# Fitting a helical minibinder to a c-type cytochrome

The surface this binder covers is a patchwork of a short helical stretch, a loop bearing two valines, and a second loop rich in proline. It belongs to a c-type cytochrome from Pseudomonadota, and the binder is an 83-residue helical miniprotein. All structures and outcomes here are computed, so each verdict on binding is a prediction from a modeled interface.

Target sequence: MKPLLTSLLLAAAMLAGQAHASAELAQKNNCLACHSVDKKVVGPAFKDIAAKYKGQNVQAKLEEKVKKGGSGSFGPVPMPPNPQVSDADLKTLVKWILSQ

Starting binder: SAQALLAEFALAEDPGVEEAAFEALFALIFDSFYIYYRRELPGESREEIERRIERLLREAYTELKRENREEYKRRHREALRQQ

In silico complex, binder last:
Amino acid sequence: MKPLLTSLLLAAAMLAGQAHASAELAQKNNCLACHSVDKKVVGPAFKDIAAKYKGQNVQAKLEEKVKKGGSGSFGPVPMPPNPQVSDADLKTLVKWILSQ
Amino acid sequence: SAQALLAEFALAEDPGVEEAAFEALFALIFDSFYIYYRRELPGESREEIERRIERLLREAYTELKRENREEYKRRHREALRQQ
């Protein structure tokens, strides 16, 4: 098997592994009870959040919203606070959400 | 997991199974919503906040179940058109 094909497969596996680890964080913190990637549940789909903020620098703003909760951006149902999520995990989750 | 419970709720034909899945989902996220509403609605009792959270979640999950059935029907019709 050519070394280039092997390198591409390893790179793809690494990207899939990072996406899986970030999805695992979302599951571990019960985000998926209210969100999914592609459909509204209680709150908006992650793809709708990413689309709304495309090209904007909202990383810190969304980290704060996830940590402290809030409402108004996607309708009347609030995002509840998640004080149990570490600052490092918040950064990882929001980056992953915005990449959807 | 939340995803497994959502699937069980969405696919349940037995009302008892559907209600058990809802109760499990409610238990997963109640504390987060309670912290929020306790802060935002300090005049409401615990019981009033619990009813508010239950109503909000039942409306959201029931709508998701309805939309999943419509999406399944739409994808099925799309697949037939491509034959």

Each mutant is compared with the parent sequence, meaning the best design up to that point. Numbered residues belong to the binder unless identified as the target's.

## The middle helix

F33, in the binder's second helix, rests against target P80. What does the larger ring of F33W do here? The edit is predicted to stabilize the complex, and this mutant becomes the parent sequence. W33 keeps target P80 and also reaches target V42 and P78, although L57 loses its contact with that valine. The broader ring probably covers more of the nonpolar surface between the two loops.

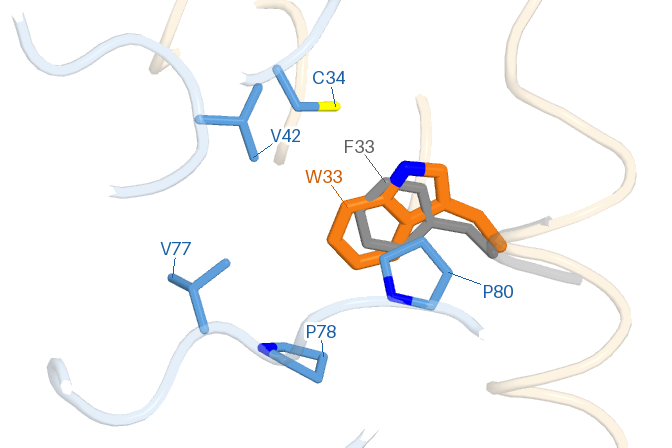
F33W is shown with target C34, V42, V77, P78 and P80, with the old side chain gray, the new one orange and target residues blue. The close-ups each come from a single predicted structure, whose polar contacts are dashed; the text goes by what most predictions agree on, which may be fewer bonds.

I29 only grazes target N30 and A33. How does I29P fare? It is predicted to be strongly deleterious, and no reliable binding arrangement emerges. Proline lacks a backbone amide hydrogen and can distort a helix, which may be poorly accommodated in this particular sequence. I29 stays.

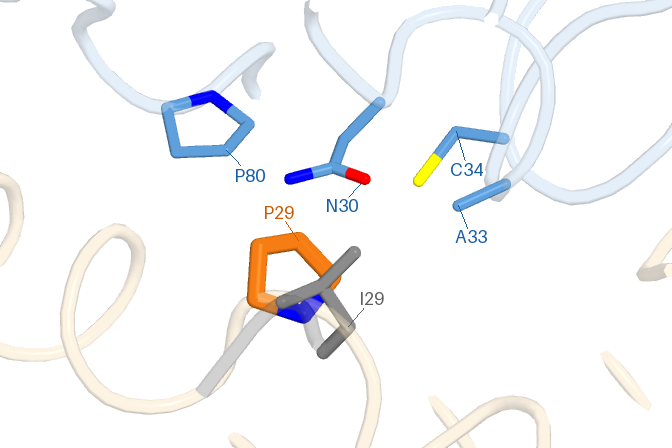
I29P is shown with target N30, A33, C34 and P80.

F30 makes no consistent contact with the target. Does F30Y, which adds a hydroxyl, make a difference? The edit is predicted to be neutral and is not carried forward. Y30 also stays clear of the target, so the hydroxyl presumably has little opportunity to affect the interface.

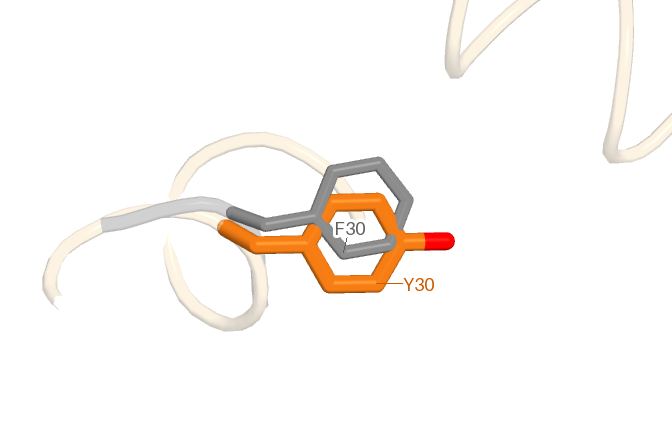
F30Y is shown with no target residue close enough to be drawn.

## The first helix and the proline-rich loop

L6, in the first helix, lies against target A33 and V41. What follows from introducing a charge with L6R? The mutant is a poorer predicted binder. R6 retains both contacts and adds hydrogen bonds to the backbone of target L32 and H35. These may not repay the cost of drawing a charged, flexible side chain out of water and onto a nonpolar patch.

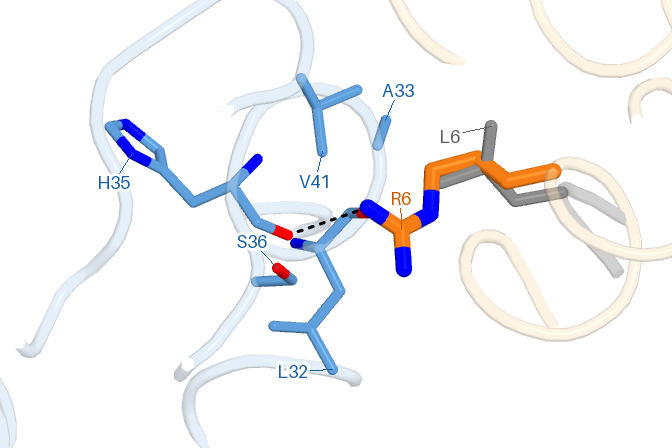
L6R is shown with target L32, A33, H35, S36 and V41.

Y37 brushes target P78. How does the complex respond to Y37L? The mutant comes out far behind in the prediction, with no dependable placement on the target. So light a contact hardly explains the loss, though the ring might help support the binder's own structure.

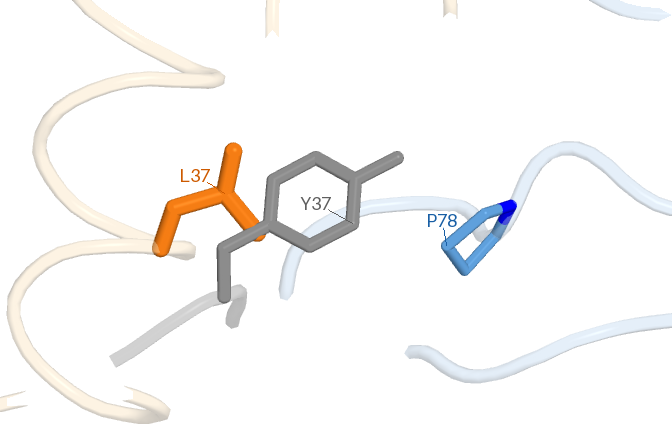
Y37L is shown with target P78.

R39 makes only slight contact with target K68 in the parent sequence. What happens with R39Y? The edit is predicted to destabilize the complex severely, leaving its arrangement uncertain. In the starting design, R39 donates a hydrogen bond to the backbone of that lysine. Tyrosine may be unable to reproduce the reach and geometry of arginine there.

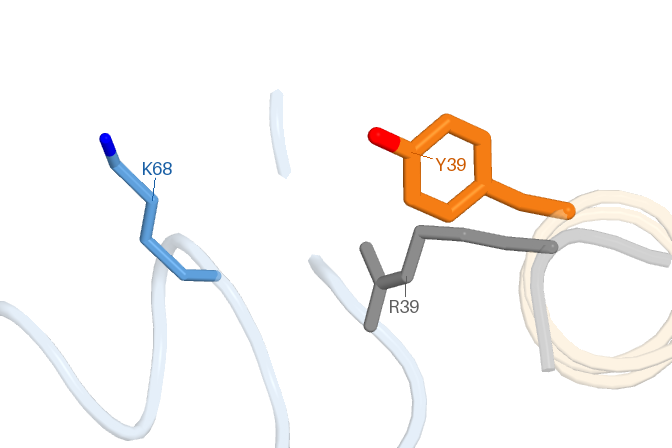
R39Y is shown with target K68.

Back at L6, which covers target A33 and V41, what is the effect of the small side chain in L6A? It is predicted to be very harmful, and the model cannot place the binder with confidence. Alanine is probably too short to fill the space. Together with L6R, this suggests that the position needs bulk and does better when that bulk is nonpolar.

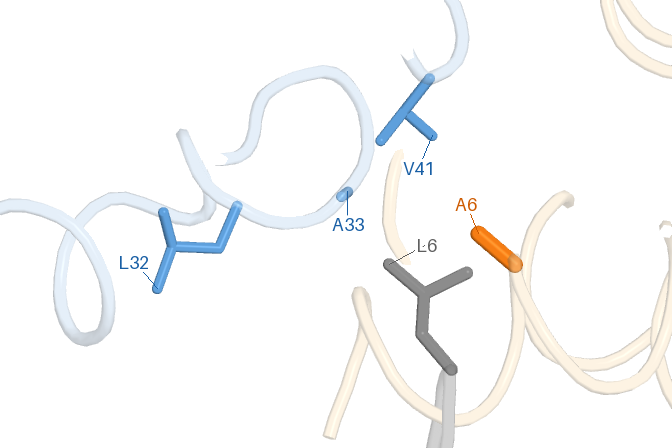
L6A is shown with target L32, A33 and V41.

Y36 lies across target P78, P80 and P81. Where does Y36V leave the design? The mutant is a much poorer predicted binder and has no well-defined position on the target. Aromatic faces stack well against proline rings, whereas valine probably cannot span this stretch of loop. Valine also favors helices less than many residues do.

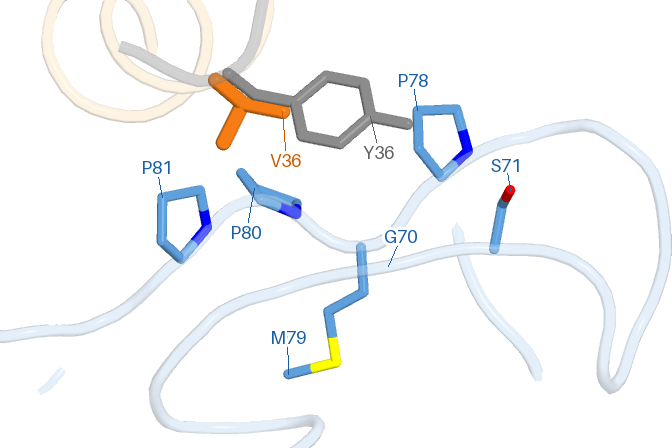
Y36V, laid onto the earlier design's pose, is shown with target G70, S71, P78, M79, P80 and P81.

## Around the valine loop

Y61, in the third helix, presses against target V41 and hydrogen-bonds to the backbone of target A33. How does Y61N compare? The prediction puts it far behind, without a trustworthy model of the complex. Asparagine can form hydrogen bonds, but it likely lacks both the length to reach that backbone and the nonpolar face to cover the valine.

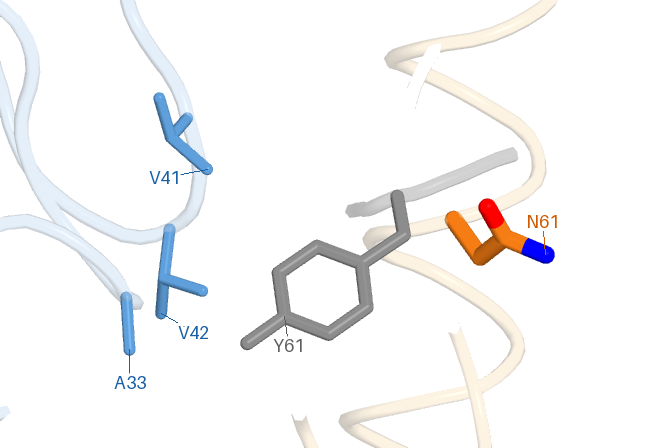
Y61N, laid onto the earlier design's pose, is shown with target A33, V41 and V42.

W33 spans target V42, P78 and P80. What does a small polar residue do there, as in W33N? The edit is predicted to be highly deleterious, and no convincing bound arrangement is found. Tryptophan, phenylalanine and asparagine rank in that order here, consistent with a site that rewards a broad nonpolar surface.

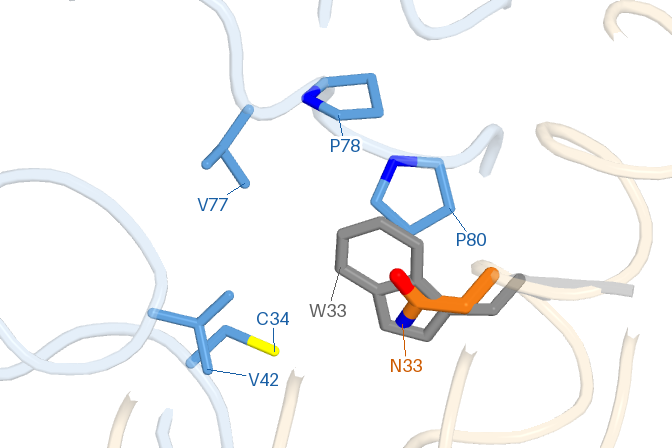
W33N, laid onto the earlier design's pose, is shown with target C34, V42, V77, P78 and P80.

N68 just touches target K39. What comes of N68W? It is predicted to destabilize the complex greatly. W68 makes no lasting contact with the target, while W33 picks up one with target V77. A bulky ring may suit this charged edge poorly, but these small contact changes do not account for the size of the loss.

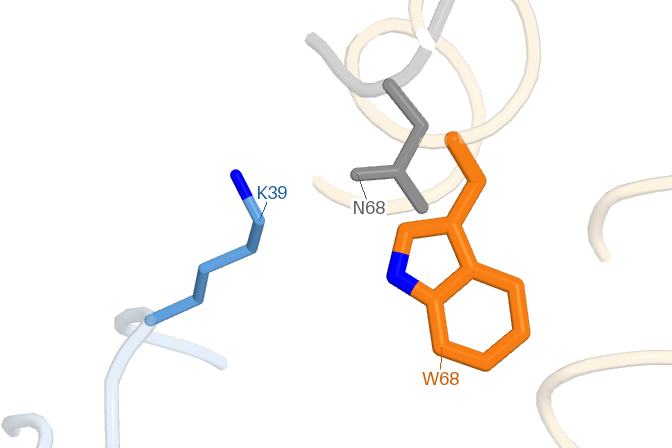
N68W is shown with target K39.

W33 covers target V42, P78 and P80, L56 meets target V77, and Y61 engages target A33 and V41. How does W33I+L56Q+Y61I perform? This mutant is a far poorer predicted binder, and its docking is unresolved. It removes two aromatic rings and makes a nonpolar contact residue polar. Any of these could cost packing, and their contributions cannot be separated.

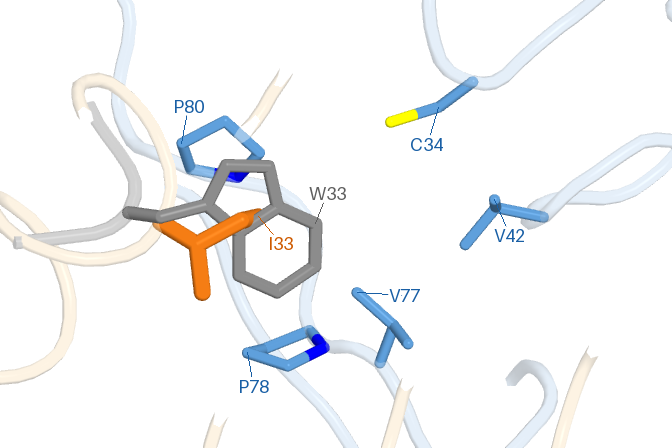
W33I, one of the mutant's three edits, is shown with target C34, V42, V77, P78 and P80.

## The outer helices and the rim

L56 sits against target V77. What does the conservative edit L56M do? The mutant comes out behind in the prediction. M56 touches the same valine, so the contacts offer no explanation. Possibly the more flexible methionine fits less snugly than branched leucine.

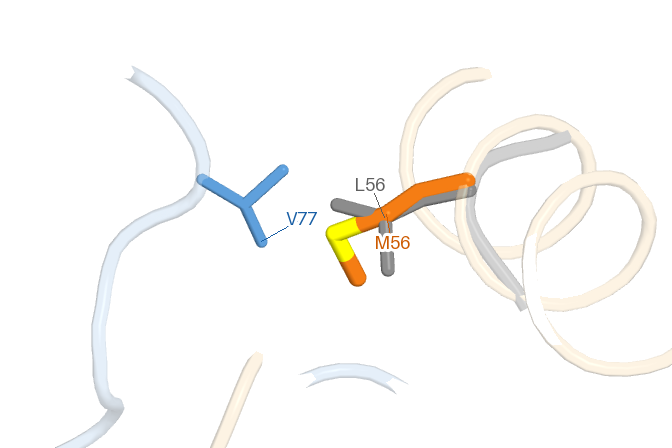
L56M is shown with target V77, with the old binder laid onto the new pose.

L25 skims target A33, Y61 bonds to the backbone of that alanine and covers target V41, and N68 lightly meets target K39. What is the result of L25Q+Y61A+N68Q? The combination is predicted to be very harmful, with no reliable bound structure. Losing the Y61 ring is a plausible cause, given Y61N, but the other two edits may contribute.

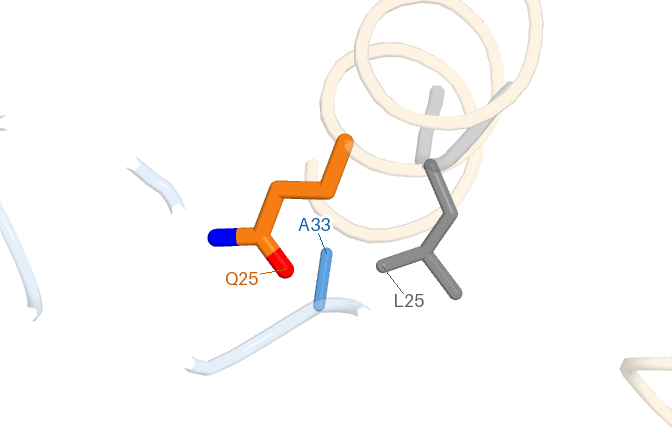
L25Q, one of the mutant's three edits, is shown with target A33 in the variant laid onto the earlier design's pose.

A2 nestles against target L32 and A33. How does the added bulk of A2I play out? The edit is predicted to be strongly deleterious. I2 keeps both contacts and adds target N30, but L6 loses target A33 and V41, and L28 loses target N30. The larger side chain seems to act as a wedge, gaining a local contact while lifting other residues away.

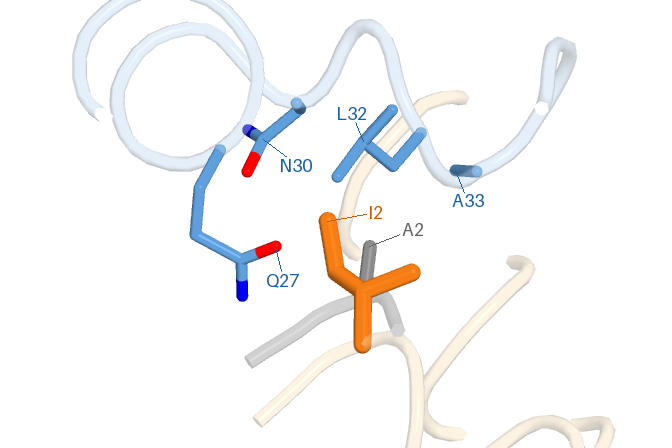
A2I is shown with target Q27, N30, L32 and A33.

A4 has no regular contact with the target, I29 grazes target N30 and A33, and L64 rests on target V41. What does A4E+I29P+L64F bring? The mutant comes out far ahead in the prediction and becomes the parent sequence. E4 stays off the target, P29 fits against target A33 and C34, and F64 remains on target V41. Elsewhere, L28 gains target A33, S32 hydrogen-bonds to target N82, and I35 reaches target P83. Meanwhile, A2 and L6 lose target A33, and W33 loses target V42.

These shifts suggest that the binder settles a little differently, with its middle helix more fully engaged. No single edit can take the credit. I29P alone is predicted to be very harmful, so its effect appears to depend on one or both accompanying edits.

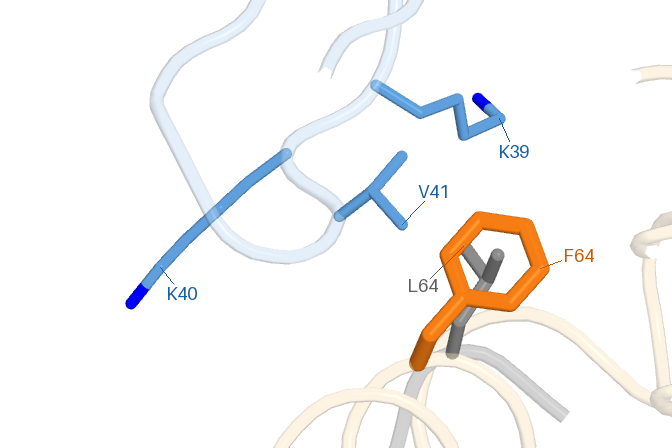
L64F, one of the mutant's three edits, is shown with target K39, K40 and V41.

## What the target wants

The best design overall carries A4E+I29P+F33W+L64F. It is a far better predicted binder than the starting design, and its interface is modeled with confidence.

Final binder: SAQELLAEFALAEDPGVEEAAFEALFALPFDSWYIYYRRELPGESREEIERRIERLLREAYTEFKRENREEYKRRHREALRQQ

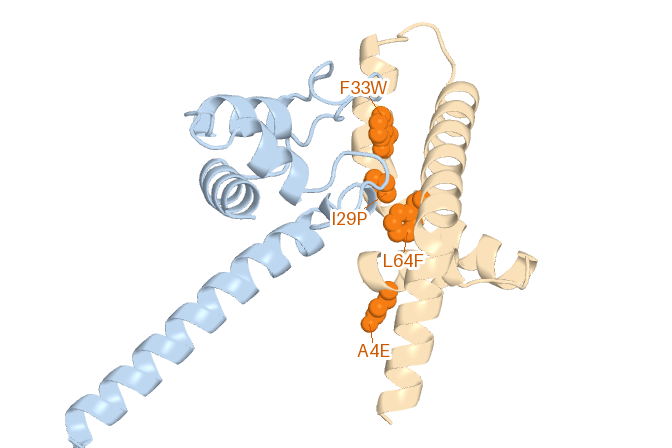
The whole final complex is shown with the target pale blue, the binder pale orange and the side chains that differ from the start as orange spheres.

The predictions favor broad aromatic side chains against the target's proline-rich loop. W33 and Y36 both cover target P78 and P80, with I35 and the hydrogen bonds of S32 extending the interface along the loop. Target V41 and V42 receive nonpolar cover from L6, L57, A60, Y61 and F64, and Y61 adds a hydrogen bond to the backbone of target A33.

Near target L32, the predictions prefer small A2 to isoleucine. Proline at binder position 29 is favored only in the company of E4 and F64. At the rim, the preference is for keeping R39, which bonds to the backbone of target K68, and N68 beside target K39. The final model also has salt bridges from E71 to target K39 and from R75 to target D38, though each lies near a like charge too and neither is tested by an edit.

The predictions argue against small replacements at binder positions 6, 33, 36 and 61, a charge at position 6, and the bulky edits tried at positions 2 and 68. They also favor leaving Y37 and L56 in place, for reasons the contacts do not reveal. Above all, they favor well-fitted nonpolar packing over extra contacts that come at its expense.